The binder covered a sheet of β-strands on the single-stranded DNA-binding protein from Streptomycetaceae, a surface where arginines lay among nonpolar patches, and also reached the target's C-terminal tail.

Target sequence: MNETLVTVVGNVATRPEFRKTPTGVPVARFRLATTARRWDRERGGWSDGHTSFYTVWAWRQLGENVVASVGVGEPLLVQGRLRVREEERDGQRWISADVDAIACGHDLTRGTSAFRRLSAARPELMVPNSAAGAGESPVGDPLAALSG

Starting 93-residue minibinder: GGIKYKEYNDENEYIIAAKLEPFGIYAVLDIPVDGNELFVQFAIFDADAGKALVDDEEIIVVGENIEKVVDKLFEDFKKIVEKVYKILEERRR

Computed backbone of the complex, before any changes:
Amino acid sequence: MNETLVTVVGNVATRPEFRKTPTGVPVARFRLATTARRWDRERGGWSDGHTSFYTVWAWRQLGENVVASVGVGEPLLVQGRLRVREEERDGQRWISADVDAIACGHDLTRGTSAFRRLSAARPELMVPNSAAGAGESPVGDPLAALSG
Amino acid sequence: GGIKYKEYNDENEYIIAAKLEPFGIYAVLDIPVDGNELFVQFAIFDADAGKALVDDEEIIVVGENIEKVVDKLFEDFKKIVEKVYKILEERRR
């Protein structure tokens, strides 16, 4: 009963990918980048703040919806249960901040979103991807993307 | 200003991120490892515009020391980030 319920706001930093856990439960995993910016009144502008990365876990149907709806860079609000994990491997400790998502949505203070109701017939939204992390190269020259 | 780098430790995963100040541009190289395969994810995104500038994936099969390959990938990442940063600075003028 002592869950830490949080709302985190940021930008999608890695492409959500739908996977199964070792126990066979479907999930989408992605990272969310949050930047604590503060207003610098002496300079009249925002100053550098700390950027944090959260690992977001979207289970079952929410995961499918996230994969179909959300791409890298997009502004997102995630409400969920915070877990801070500490693990030790080869004598080293590491800490991760994980959010088990209850709900996700685009941050509409930053743009618009197109809502689509779930269909009873499974639309062609899911293209079979037999090689995880492989496949279509979305590819542009990163310098060309800056031209626009 | 400038480029701020941060590396993150995760189980069986190597991550480096860069923040390109003051542009609101981020770059991330995320490398999950499974056996001798590296699942390289490379992204550059504009946080203010909420869009990807680059979103690329590649699988690399490693026949040598994984850490050495990751170090090389991190070096290449930094070179790309520096090029992007210079272009952004030139356009701000």

All structures and binding outcomes were computational estimates, and none was measured. Each variant made one change to the binder and was compared with the parent sequence, the best design at that point.

## Phenylalanine 45 to asparagine

Binder Phe45, in strand 4, rested against target Asn11, Ala13, Val72 and Gly73. With asparagine, predicted affinity was far lower, and the change was dropped. The complex could not be modelled reliably, but a polar amide with low strand propensity may have suited this patch poorly.

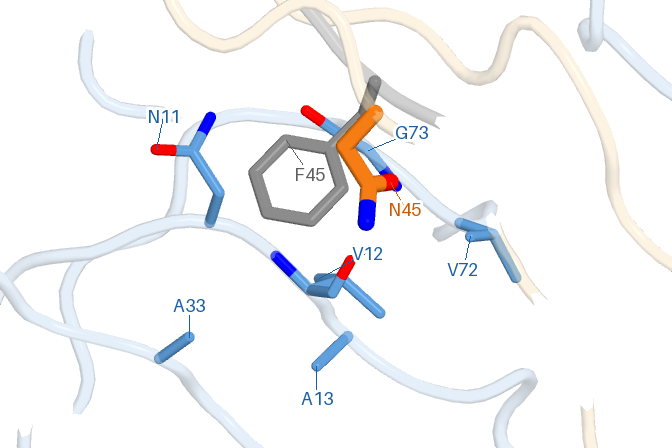
Phenylalanine 45 to asparagine, with the old side chain gray, the new one orange, and target residues including Asn11, Ala13 and Val72 blue. In every panel, a dashed line is a polar contact in that particular model; some don't hold up in repeat predictions, and the text doesn't count them.

## Aspartate 10 to phenylalanine

In strand 1, binder Asp10 formed a salt bridge with target Arg31. Phenylalanine strengthened the modelled interaction and was carried forward. The ring met target Glu87, Trp94, Ile95 and Ser96, while its backbone and binder Tyr14 hydrogen-bonded to target Arg89. Removing the charge may have let this region settle differently, so the gain need not have come from the ring.

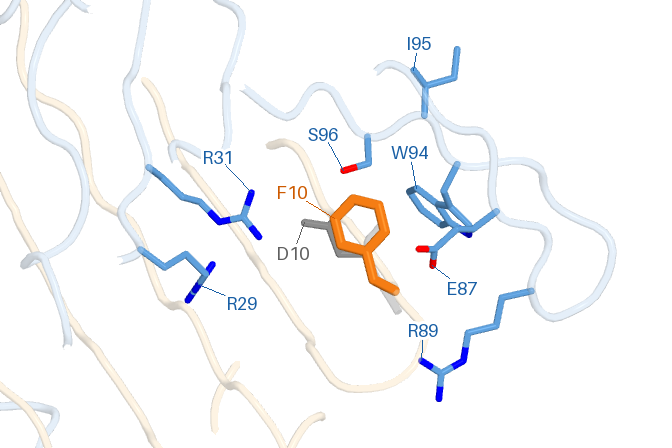
Aspartate 10 to phenylalanine, with target Arg31, Glu87, Arg89 and Trp94.

## Glutamate 11 to phenylalanine

The binder's loop residue Glu11 made a backbone hydrogen bond to target Glu87. Phenylalanine was predicted to be neutral and was not kept. The bond persisted, suggesting that the main chain mattered more here than the side chain.

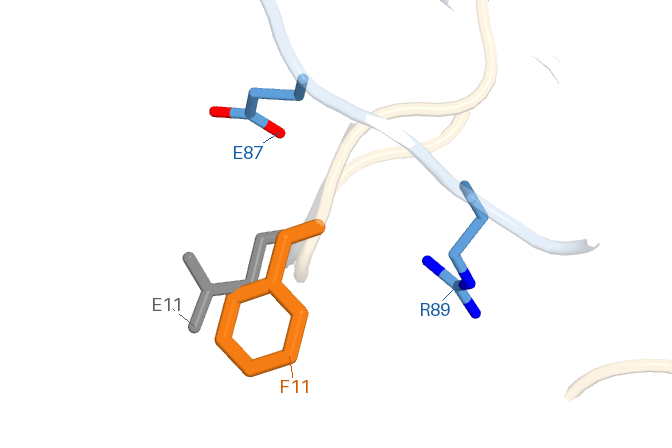
Glutamate 11 to phenylalanine, beside target Glu87 and Arg89.

## Tyrosine 8 to glutamine

Binder Tyr8, in strand 1, only grazed target Phe53 and Trp94. The glutamine variant had higher predicted affinity and became the parent sequence. Its amide hydrogen-bonded to target Arg31 and the backbone of Ile95, probably contributing more than the loosely placed ring had.

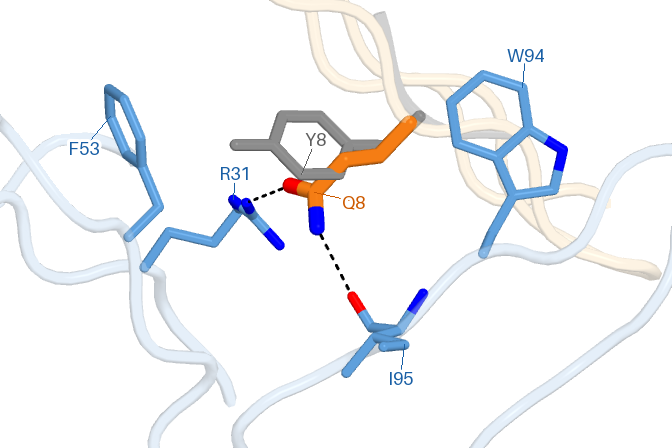
Tyrosine 8 to glutamine, among target Arg31, Phe53, Trp94 and Ile95.

## Tyrosine 26 to phenylalanine

From strand 3, binder Tyr26 hydrogen-bonded to target Thr35 and Thr51. Phenylalanine left predicted affinity about the same, so tyrosine stayed. The ring still lay against Thr51, and the lost bonds may have done little more than repay the cost of removing water from the hydroxyl.

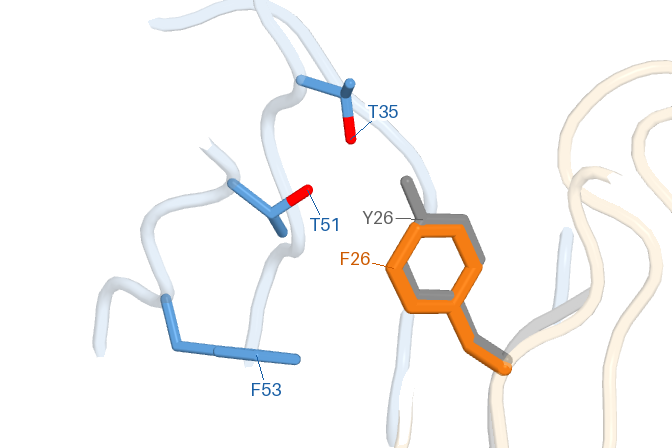
Tyrosine 26 to phenylalanine, near target Thr35, Thr51 and Phe53.

## Alanine 52 to threonine

Binder Ala52, in strand 5, touched target Val72 and paired with it backbone to backbone. Threonine was predicted to be deleterious and was discarded. It preserved those contacts and added a hydrogen bond to the Val72 backbone, so the contacts did not explain the loss.

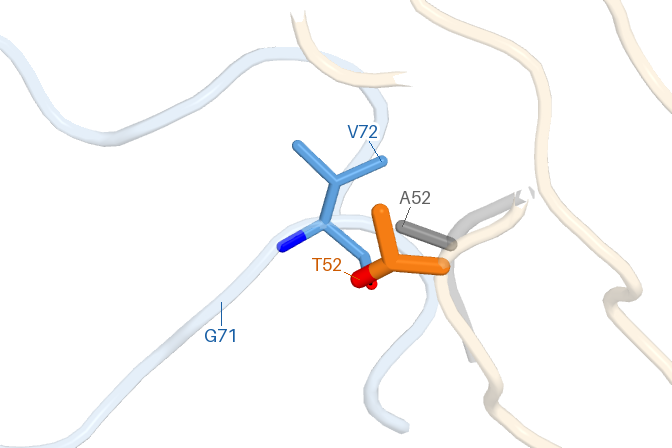
Alanine 52 to threonine, beside target Gly71 and Val72.

## Isoleucine 15 to phenylalanine

In strand 2, binder Ile15 leaned on target Arg31. By the model, the phenylalanine variant was more likely to bind, and it became the parent sequence. The ring reached target Phe53 as well as Arg31, and binder Glu13 gained a salt bridge to that arginine. Either the added contacts or the removal of isoleucine's β-branch could have improved the fit.

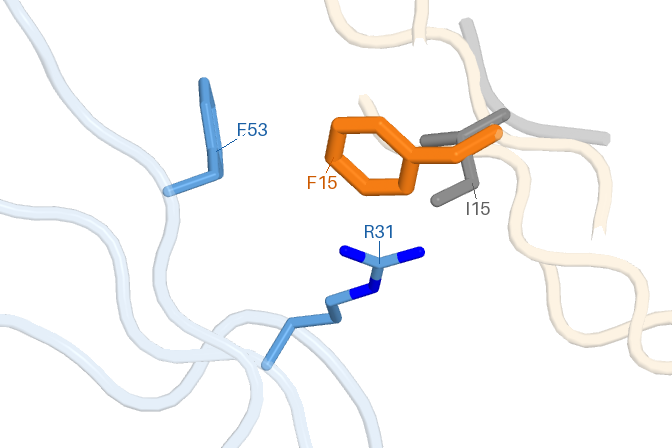
Isoleucine 15 to phenylalanine, with target Arg31 and Phe53.

## Phenylalanine 10 to glycine

Binder Phe10 now lay against target Arg85 to Glu87 and Trp94 to Ser96. Glycine made little difference to the modelled interaction and was not adopted. The ring's packing vanished, but the backbone bond to target Arg89 survived, and binder Lys6 and Lys19 gained contacts. The earlier benefit at this position therefore probably owed more to losing aspartate than to gaining a ring.

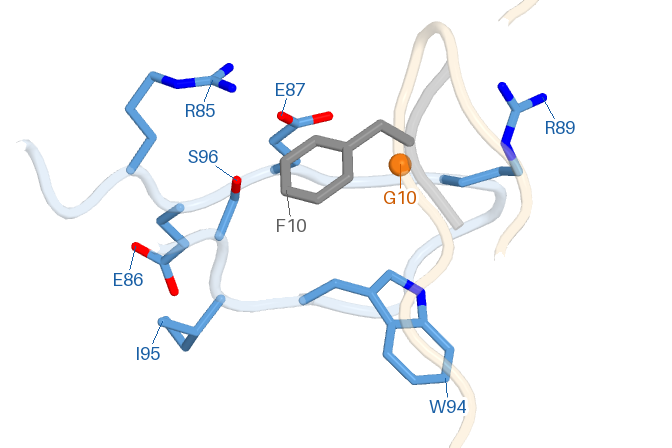
Phenylalanine 10 to glycine, with target Glu87, Arg89, Trp94 and Ile95.

## Phenylalanine 45 to methionine

Binder Phe45 still covered target Asn11, Ala13, Val72 and Gly73. Predicted affinity was similar with methionine, and the parent sequence stood. Methionine reached all of these except Val72, suggesting that a flexible nonpolar chain could substitute for the ring.

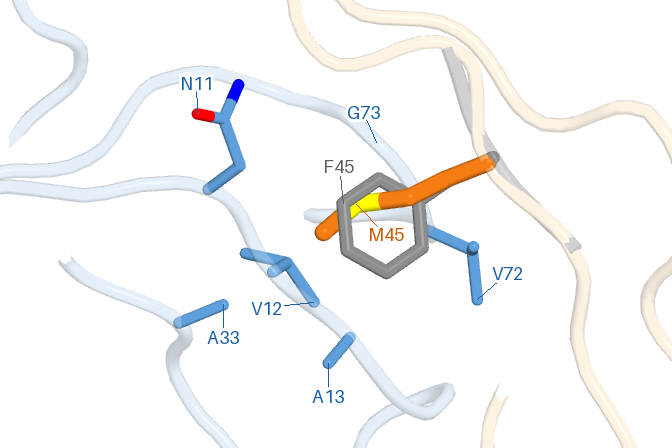
Phenylalanine 45 to methionine, near target Asn11, Ala13, Val72 and Gly73.

## Leucine 53 to tyrosine

In strand 5, binder Leu53 brushed target Ala145 and Leu146. The change to tyrosine was computed to be neutral and was set aside. Tyrosine only skimmed Ala145, so the position was probably too peripheral for added bulk to help.

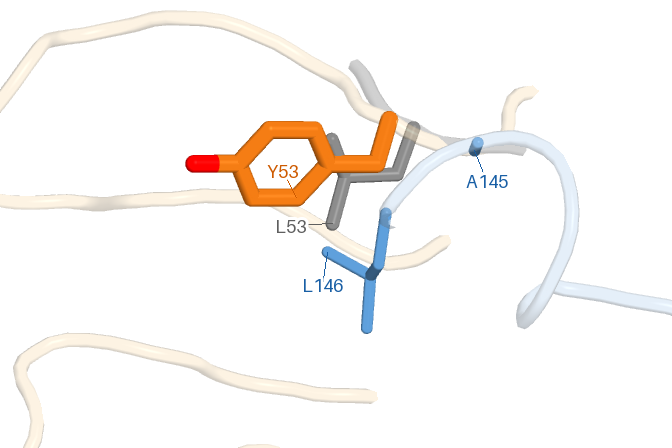
Leucine 53 to tyrosine, near target Ala145 and Leu146.

## Aspartate 55 to glutamate

Binder Asp55, also in strand 5, touched target Val72 and held Arg15 through packing, a salt bridge and a backbone hydrogen bond. Glutamate left the modelled interaction about as strong and was not kept. The salt bridge and Val72 contact remained, suggesting that either acid could serve.

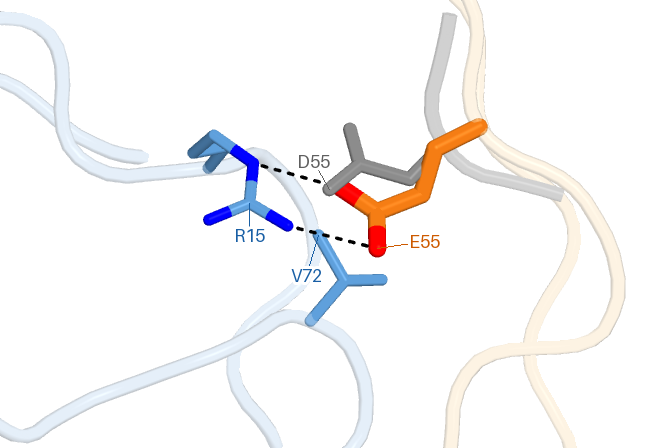
Aspartate 55 to glutamate, with target Arg15 and Val72.

## Alanine 47 to tyrosine

The backbone of binder Ala47, in a loop, hydrogen-bonded to target Asn11 and Arg110. With tyrosine, binding was about as likely by the model, so alanine remained. The backbone bonds held, and the ring's new packing against target Asn11 and Thr35 apparently added little.

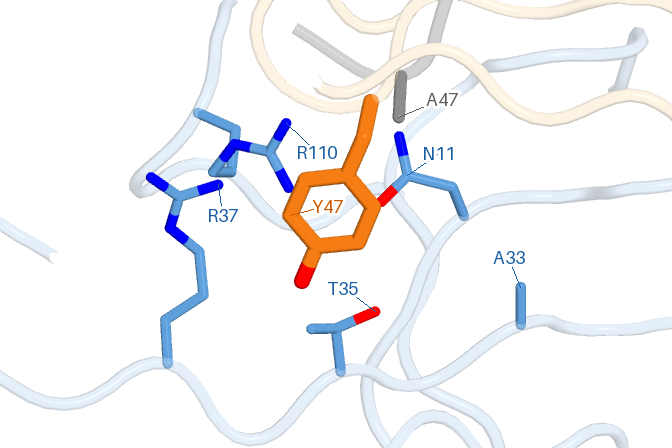
Alanine 47 to tyrosine, among target Asn11, Thr35 and Arg110.

## Aspartate 56 to valine

Binder Asp56, in strand 5, made marginal contact with target Gly140. Valine was predicted to be neutral and was not carried forward. It met target Pro138, in a tail loop that may have been too mobile to reward the contact.

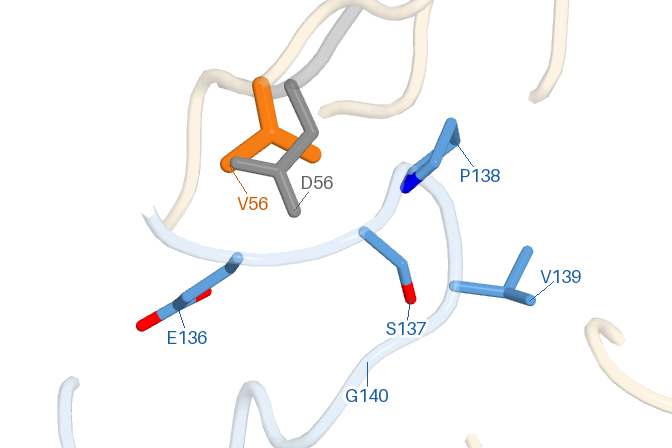
Aspartate 56 to valine, along target Glu136 to Gly140.

## Phenylalanine 45 to threonine

Threonine replaced binder Phe45 over target Asn11, Ala13, Val72 and Gly73. Predicted affinity hardly moved, and phenylalanine was retained. Threonine touched only Gly73, although new contacts from binder Val28 and Asp48 may have compensated. Since methionine and threonine were tolerated, asparagine may have fared badly through poor strand propensity or too little nonpolar surface, though it was tested in an earlier parent sequence.

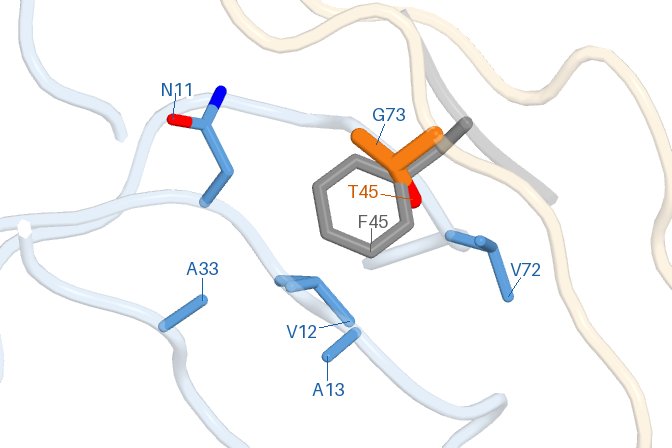
Phenylalanine 45 to threonine, near target Asn11, Ala13, Val72 and Gly73.

## Phenylalanine 15 to leucine

Binder Phe15 sat against target Arg31 and Phe53. The modelled interaction was comparable with leucine, which was not adopted. Like isoleucine, leucine touched only Arg31, suggesting that the earlier gain depended less on reaching Phe53 than on side-chain shape near the backbone.

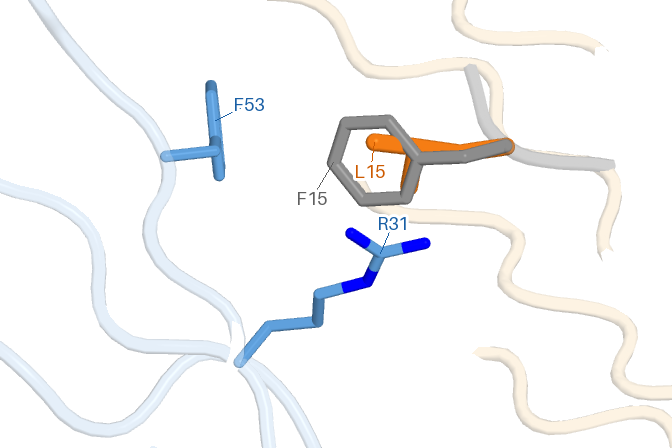
Phenylalanine 15 to leucine, with target Arg31 and Phe53.

## Asparagine 9 to isoleucine

In strand 1, binder Asn9 lay against target Trp94 and made a backbone hydrogen bond to it. Isoleucine brought no clear shift in predicted affinity and was not kept. It preserved both interactions and also touched target Arg89, consistent with a position that worked mainly through its backbone.

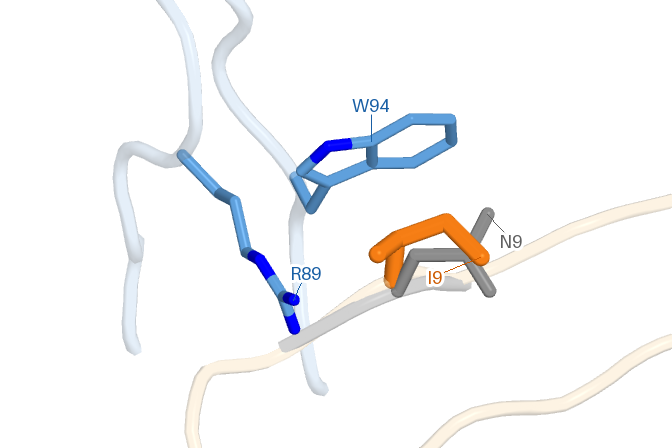
Asparagine 9 to isoleucine, beside target Arg89 and Trp94.

## The resulting design and its interface

The best design combined aspartate 10 to phenylalanine, tyrosine 8 to glutamine and isoleucine 15 to phenylalanine. Its complex was modelled with confidence, and its predicted affinity was far higher than that of the start.

Final sequence: GGIKYKEQNFENEYFIAAKLEPFGIYAVLDIPVDGNELFVQFAIFDADAGKALVDDEEIIVVGENIEKVVDKLFEDFKKIVEKVYKILEERRR

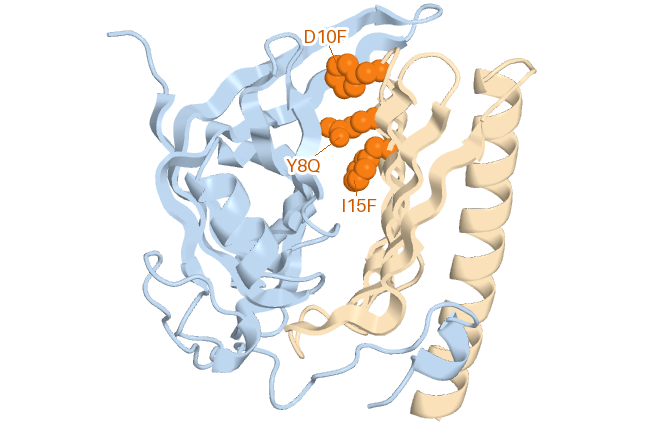
The final complex, with the target pale blue, the binder pale orange and the side chains that differ from the start as orange spheres.

The predictions favored a binder whose first two strands fitted around target Arg31 and the segment from Arg85 to Ser96. This meant a hydrogen-bonding glutamine at binder position 8, an uncharged residue such as phenylalanine or glycine at 10, and phenylalanine or leucine at 15. Near target Val72 and Gly73, they favored alanine at binder position 52 and an at least partly nonpolar, strand-compatible residue at 45.

Acidic binder residues at 13, 30, 55 and 57 paired with target arginines, although the need for those charges was untested. Backbone hydrogen bonds from binder positions 9, 11 and 47 survived side-chain changes, and extra nonpolar surface there or at 53 and 56 brought no predicted benefit. The binder residues to avoid, by the model, were tyrosine at 8, aspartate at 10, isoleucine at 15, threonine at 52 and, above all, asparagine at 45.